The target is transcription initiation factor TFIIIB, Brf1 subunit/transcription initiation factor TFIIB, from Haloquadratum walsbyi.

Target sequence, possibly a single domain: MLSTTDIARRRANELAERAEGTALTNGCQPSGVAAACVYLAAQEQGALITQSTVASATEVSVVTLRSRRDELQAI

Starting nanobody, numbered sequentially along the chain: QVQLVESGGGLVQPGGSLRLSCVDSRSISNPLVSNWYRQAPGKERELVAALIIGLLTYYADSVKGRFTISRDNAKNTVYLQMRDLKPEDTAVYYCNLGKGGYDEDGPWGQGTQVTVSS

The two are predicted to dock like this:
Amino acid sequence: MLSTTDIARRRANELAERAEGTALTNGCQPSGVAAACVYLAAQEQGALITQSTVASATEVSVVTLRSRRDELQAI
Amino acid sequence: QVQLVESGGGLVQPGGSLRLSCVDSRSISNPLVSNWYRQAPGKERELVAALIIGLLTYYADSVKGRFTISRDNAKNTVYLQMRDLKPEDTAVYYCNLGKGGYDEDGPWGQGTQVTVSS
């Protein structure tokens, strides 16, 4: 039985693969895309984490995280 | 019913090291988020470190470069390795292993006291 963490990790990887096939990674910091993937995947599994915690962990601004999140959700 | 047991605290001199442990008796072997908090007398509980989906690590600015969070899934144990300890690190340290059902109000264990004093 997959843990919720295992499900979240698979989902984060799926989102990263989708982003790789788009313009999201061109000229953008990889850490911002990675932060958004982790944030969305964890949130989908019900994690109680904040945007600021994830942004700090990946050394990006909350604005960058939010922008990448919105762009990921559009694809 | 969750049982979280923190251990490994003690009295150390400035510059010393301690490794805290958090054991969770639940059947969940790989929580979404593993957190360490601390609370000094008269202060609010603050998040010190977090391990997010086993991938990202968060550290409060005051402990970056000195503290390391890790997890041993086989032992269902989360660690906080503390190095170069300072008097301002004096606090009771609590772990919290979370997912969507957890919040700031608990459940909390008894915590483990860390005292850094010359």

Every structure and binding effect described here is a computed prediction, not a measurement.

## Mutant 1

Q: The binder's Ile52 grazes target Val38, Ile49, Thr53 and Val54, and its Tyr102 grazes target Leu48. Is predicted binding lost with I52K and Y102T?

A: Yes, it declines sharply, and no reliable pose emerges. Lysine may be unwelcome beside that largely hydrophobic patch, though Y102T could contribute.

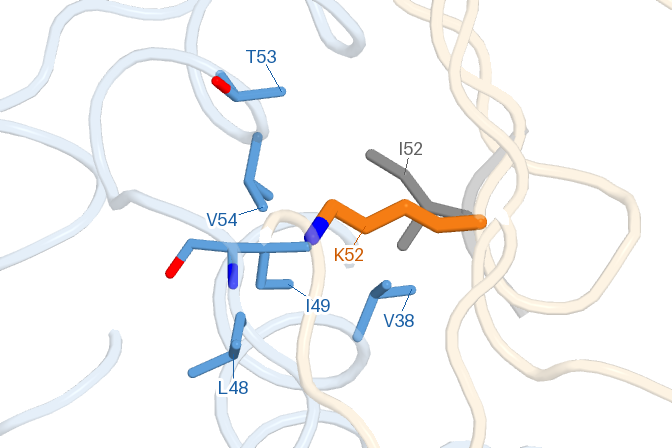
I52K overlaid on the earlier pose near target Val38, Ile49 and Val54, with old side chain gray, new orange and target blue. These views use one predicted model apiece and draw its polar contacts as dashes; the text follows the consensus of the predictions, so the two can differ.

## Mutant 2

Q: The binder's Asn30 packs against target Thr5, and the backbones of Asn30 and Gly54 hydrogen-bond to target Thr5 and Arg9, respectively. Gly100 brushes target Leu48. Is the N30A, G54I, G100P mutant predicted to bind more strongly than the working design?

A: No, far more weakly, with no dependable placement. Replacing two glycines may strain the loops.

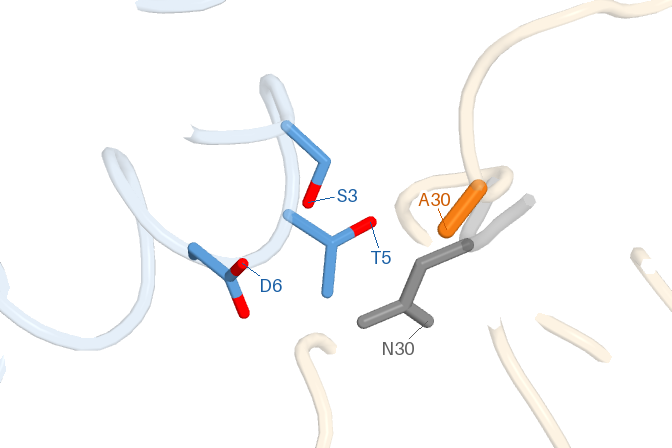
N30A beside target Ser3, Thr5 and Asp6.

## Mutant 3

Q: The binder's Ile53 rests against target Ala8, Arg9, Val38 and Ala42, its backbone bonding to Arg9. Tyr58 meets target Thr53 and Ser56, while Lys99 skims target residues 46–48. Are I53E, Y58L and K99W expected to enhance or reduce affinity?

A: They are expected to reduce it greatly, and the pose is uncertain. Burying glutamate in a mostly nonpolar site is one plausible cost.

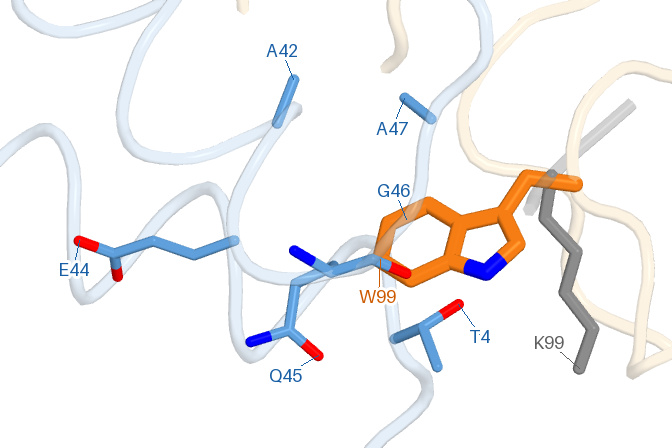
K99W overlaid on the earlier pose near target Gln45, Gly46 and Ala47.

## Mutant 4

Q: Should we prioritize I53T, Y59L and K99S for making? They change the same binder Ile53 and Lys99, plus Tyr59, which grazes target Ser56.

A: No, predicted binding falls steeply, leaving no credible pose. The smaller, more polar threonine may fill isoleucine's site poorly.

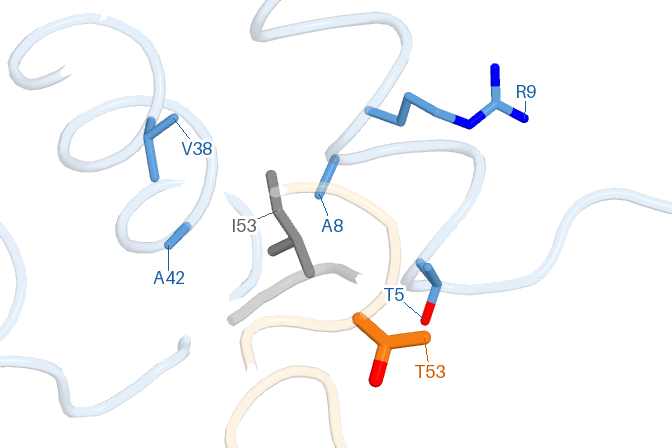
I53T among target Ala8, Arg9, Val38 and Ala42.

## Mutant 5

Q: N30S and I53W alter binder residues lying against target Thr5 and the Ala8–Val38–Ala42 patch, respectively. True or false: this mutant and the working design are predicted to bind about equally?

A: False; the mutant does much worse and cannot be placed reliably. Tryptophan may be too large, although losing Asn30 could also matter.

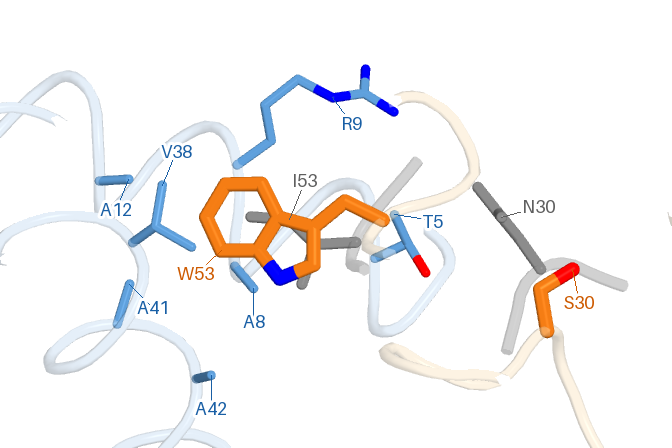
I53W and N30S near target Thr5, Ala8, Val38 and Ala42.

## Mutant 6

Q: Neither Ile28 nor Gly98 of the binder makes steady target contact. Is predicted binding lost with I28L and G98Q?

A: No, it is gained, and this becomes the working design. Gln98 lies against target Leu48 and hydrogen-bonds to its backbone, while Leu28 still has no steady contact. The binder's Lys99 backbone gains a bond to target Thr4, and Gly101 gains a backbone-to-backbone bond with target Gln45, though Gly54 loses its bond to Arg9. Glutamine's reach and amide group probably help anchor CDR3 to the target loop.

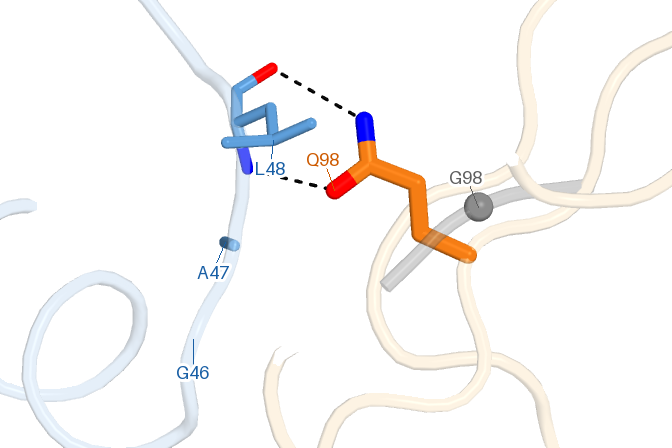
G98Q beside target Gly46, Ala47 and Leu48.

## Mutant 7

Q: The binder's Ser34 has no steady contact, Leu56 sits against target Val38 and Thr58, and Gly101 bonds to target Gln45. Is the S34N, L56I, G101K mutant predicted to bind more strongly than the working design?

A: Yes, and all three mutations carry forward. Ile56 additionally reaches target Ala57, and Lys101 packs against Gln45 while keeping the backbone bond. Asn34 has no steady contact either. The extra packing may outweigh two lost backbone bonds, from binder Ile53 to target Arg9 and binder Lys99 to target Thr4.

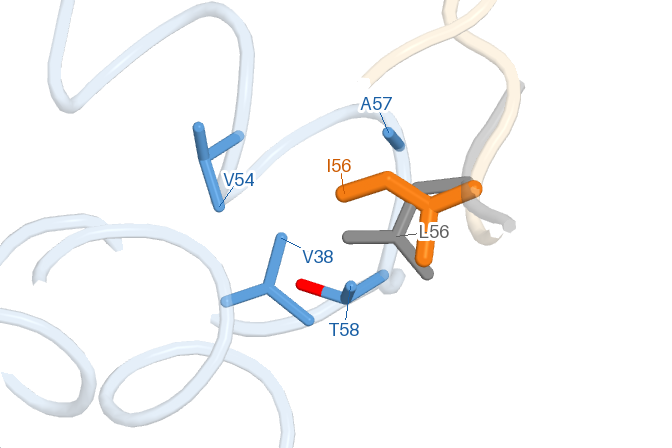
L56I among target Val38, Val54, Ala57 and Thr58.

## Mutant 8

Q: The binder's Ile53 covers target Ala8, Arg9, Val38 and Ala42, and Lys101 holds target Gln45. Are I53L and K101R expected to enhance or reduce affinity?

A: They are expected to reduce it. Leu53 trades packing against Arg9 for a backbone bond to it, and Arg101 only brushes target Gln45 and Gly46. The loosened hold on Gln45 is a likely cost.

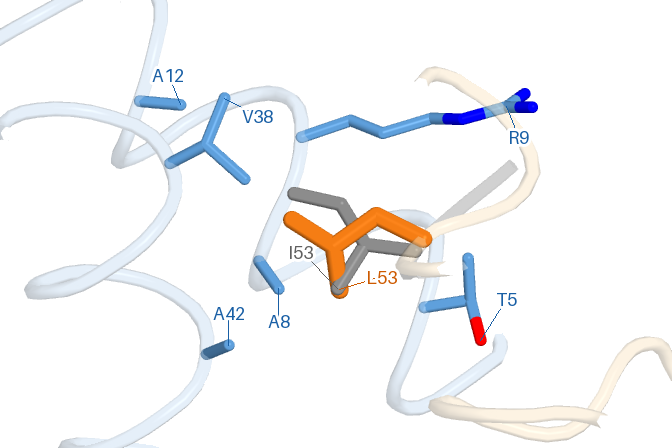
I53L among target Ala8, Arg9, Val38 and Ala42.

## Mutant 9

Q: The binder's Leu55 leans on target Arg9, and Lys101 on target Gln45. Should we prioritize L55Y with K101Y?

A: No, predicted binding falls. Tyr55 still meets Arg9, and Tyr101 keeps the Gln45 bond but packs against target Thr4 instead. Binder Lys99 bonds to Thr4 and Tyr102 engages target Gly46, while Ile56 leaves target Ala57. With these gains offsetting the losses, the contacts do not readily explain the decline.

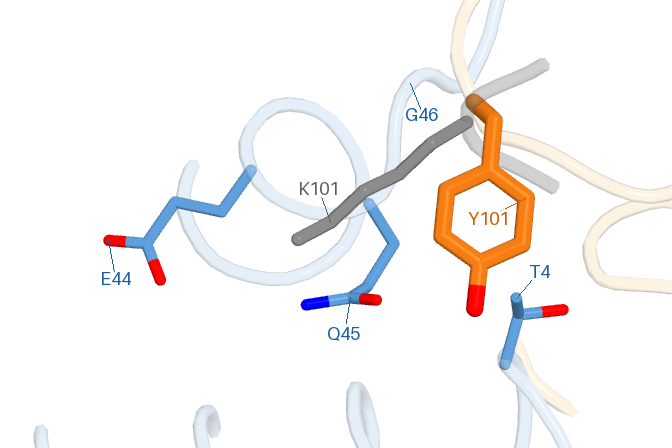
K101Y near target Thr4, Gln45 and Gly46.

## Mutant 10

Q: I56N and K101G replace the binder side chains touching target Val38, Ala57 and Thr58, and target Gln45, respectively. True or false: predicted binding about equals the working design's?

A: False; it is far worse, with no trustworthy pose. Earlier designs docked with Gly101, so suspicion falls on polar asparagine replacing a hydrophobic contact.

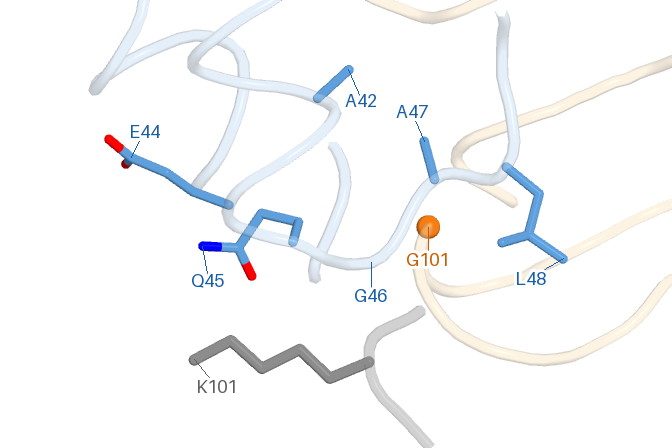
K101G overlaid on the earlier pose near target Gln45 and Gly46.

## Mutant 11

Q: The binder's Asn30 and Leu32 both make backbone bonds to target Thr5, and Leu32 nestles against target Thr4, Gln45 and Ala47. Is predicted binding lost with N30F and L32W?

A: Yes, it declines heavily, and no convincing complex forms. Two aromatics may crowd this stretch of CDR1.

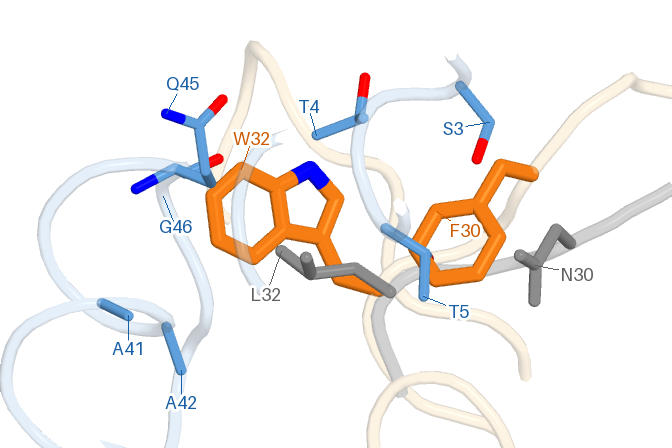
L32W and N30F overlaid on the earlier pose near target Thr4, Thr5 and Gln45.

## Mutant 12

Q: L32Y changes that same binder leucine, and G54A changes a glycine whose backbone again bonds to target Arg9. Is this mutant predicted to bind more strongly than the working design?

A: No, much more weakly, without a settled pose. Tyrosine may not fit leucine's space, though alanine could share the blame.

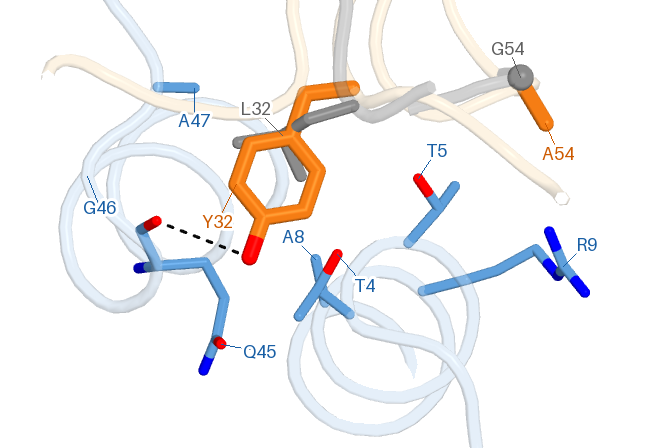
L32Y and G54A near target Thr4, Thr5, Arg9 and Gln45.

## Mutant 13

Q: The binder's Leu32 meets target Thr4, Gln45 and Ala47, while Gln98 holds target Leu48. Are L32F and Q98W expected to enhance or reduce affinity?

A: They are expected to reduce it severely, with the placement unresolved. Every aromatic tried at 32 accompanies a large drop, suggesting limited room, and Q98W also removes the amide that bonds to Leu48.

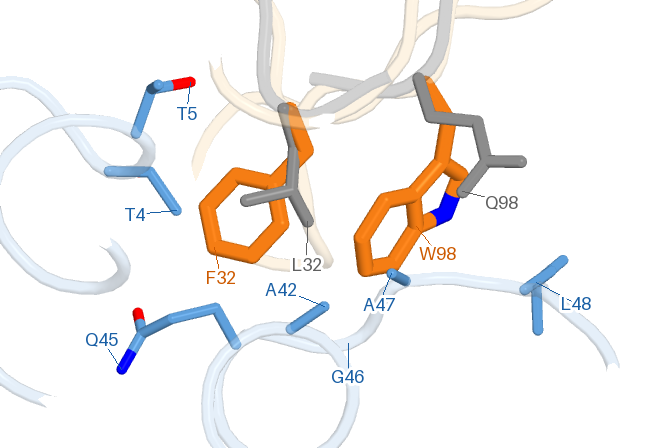
L32F and Q98W overlaid on the earlier pose near target Gln45, Ala47 and Leu48.

## Mutant 14

Q: The binder's Ile53 and Gly54 both contact target Arg9, and Lys99 grazes target Thr4. Should we prioritize I53L, G54E and K99Y?

A: There is no particular reason to; predicted binding is about unchanged, and the working design stays. Leu53 again swaps Arg9 packing for a backbone bond, Glu54 keeps its backbone bond, and Tyr99 only skims Thr4. Binder Lys101 stops packing against target Gln45. Small gains and losses may cancel.

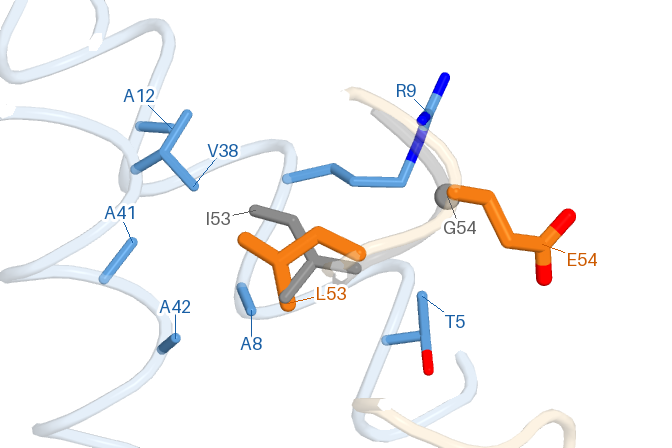
I53L and G54E near target Ala8, Arg9 and Val38.

## Mutant 15

Q: The binder's Gly54 bonds to target Arg9, while Thr57 and Tyr59 brush target Ala57 and Ser56, respectively. True or false: the G54P, T57I, Y59F mutant is predicted to bind about as well as the working design?

A: False; it does far worse, with no reliable pose. Proline lacks a backbone NH and may distort CDR2.

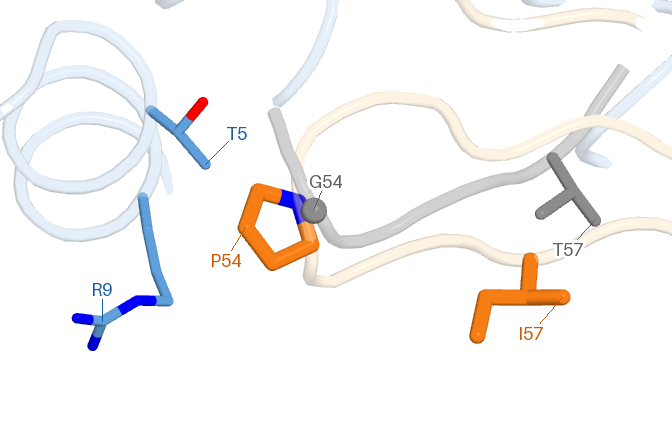
G54P and T57I, with target Thr5 and Arg9.

## Mutant 16

Q: The binder's Gly54 and Leu55 both touch target Arg9. Is predicted binding lost with G54D and L55V?

A: No, it is preserved, and the working design stands. Asp54 gives up the Arg9 bond and packs against target Thr5, perhaps an even trade, while Val55 maintains contact with Arg9.

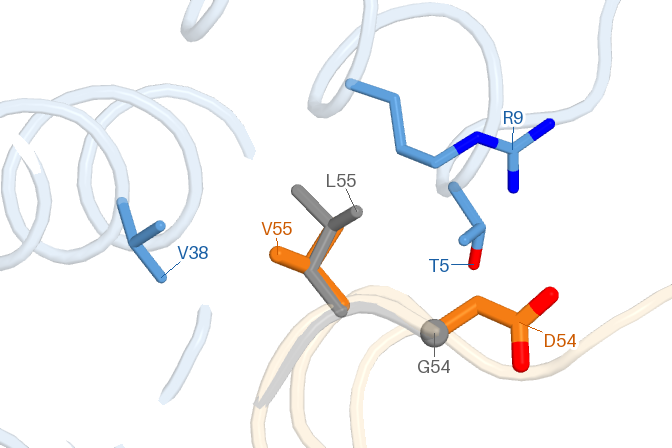
L55V and G54D near target Thr5, Arg9 and Val38.

## Mutant 17

Q: The binder's Val33 rests on target Ile49, and Ile56 on target Val38, Ala57 and Thr58. Is the V33A, I56F mutant predicted to bind more strongly than the working design?

A: No, far more weakly, and its position is uncertain. Alanine may leave a gap, phenylalanine may overfill its site, or both.

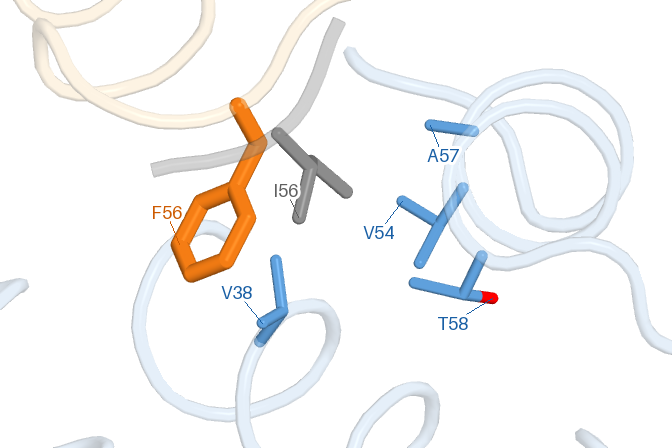
I56F among target Val38, Ala57 and Thr58.

## Mutant 18

Q: The binder's Gly54 bonds to target Arg9, and Lys99 lightly touches target Thr4. Are G54S and K99Y expected to enhance or reduce affinity?

A: They are expected to enhance it, and both join the working design. Ser54 keeps the Arg9 backbone bond and Tyr99's backbone bonds to Thr4, although binder Leu55 stops packing against Arg9. The Thr4 bond may help, but mutant 14 carried Tyr99 without it, so neither mutation earns sole credit.

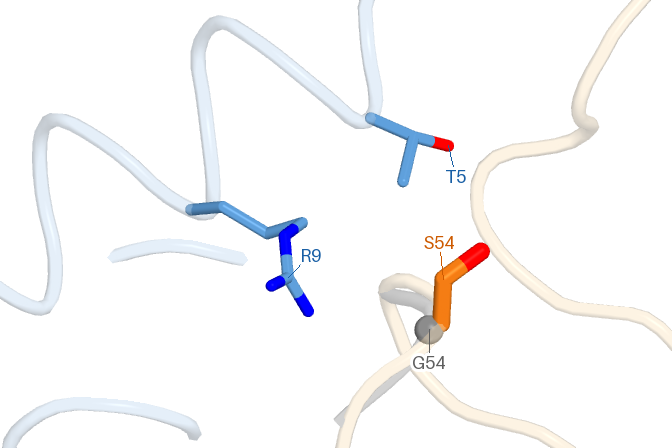
G54S beside target Thr5 and Arg9.

## Mutant 19

Q: The binder's Ile52 grazes target Val38, Ile49, Thr53 and Val54, while Ile53 covers target Ala8, Arg9, Val38 and Ala42. Should we prioritize I52V with I53L?

A: No, predicted binding falls sharply. Val52 no longer reaches Thr53 or Val54, and Leu53 again exchanges Arg9 packing for a backbone bond. Since mutant 14 tolerated Leu53, shortening residue 52 may matter, but these modest contact changes hardly explain so large a drop.

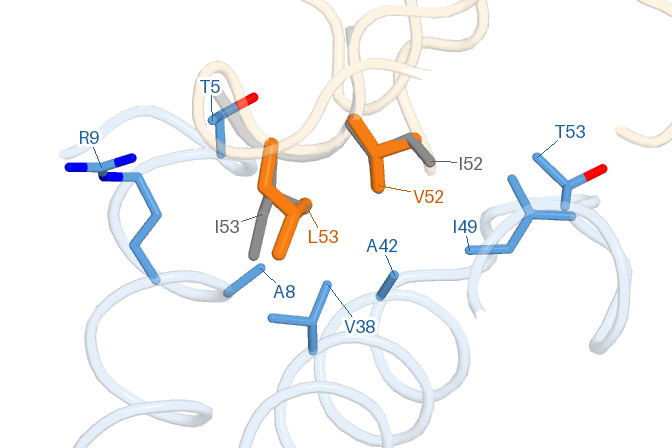
I53L and I52V near target Arg9, Val38, Ile49 and Thr53.

## What the target wants

The best design is mutant 18, carrying I28L, S34N, G54S, L56I, G98Q, K99Y and G101K. It has a confidently modelled interface and is predicted to bind far better than the start.

Final sequence: QVQLVESGGGLVQPGGSLRLSCVDSRSLSNPLVNNWYRQAPGKERELVAALIISLITYYADSVKGRFTISRDNAKNTVYLQMRDLKPEDTAVYYCNLQYGKYDEDGPWGQGTQVTVSS

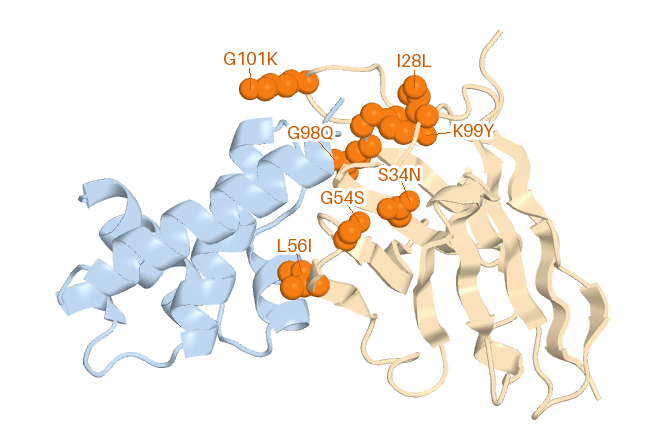
The final complex, target pale blue and binder pale orange, with side chains changed from the start as orange spheres.

Mutations always came in groups, so preferences at single positions are inferences. The predictions favor medium-sized aliphatic side chains on the binder: Leu32 against target Thr4, Gln45 and Ala47, Val33 against Ile49, Ile53 against Ala8, Arg9, Val38 and Ala42, and Ile56 against Val38, Ala57 and Thr58. They also favor keeping binder Ile52, and Tyr58 against target Thr53 and Ser56.

Around this core, they favor hydrogen bonds from the binder's backbone: Asn30, Pro31 and Leu32 to target Thr5, Ser54 to Arg9, and Tyr99 to Thr4. In CDR3, Gln98 supplies an amide for the backbone of target Leu48, and Lys101 both bonds to and packs against target Gln45.

The predictions argue against aromatics at binder positions 32, 53 and 56, polar or charged side chains at 52, 53 and 56, and replacing Asn30. At 54, glycine, serine and acidic residues appear acceptable, whereas alanine, isoleucine and proline occur only in mutants predicted to bind far worse.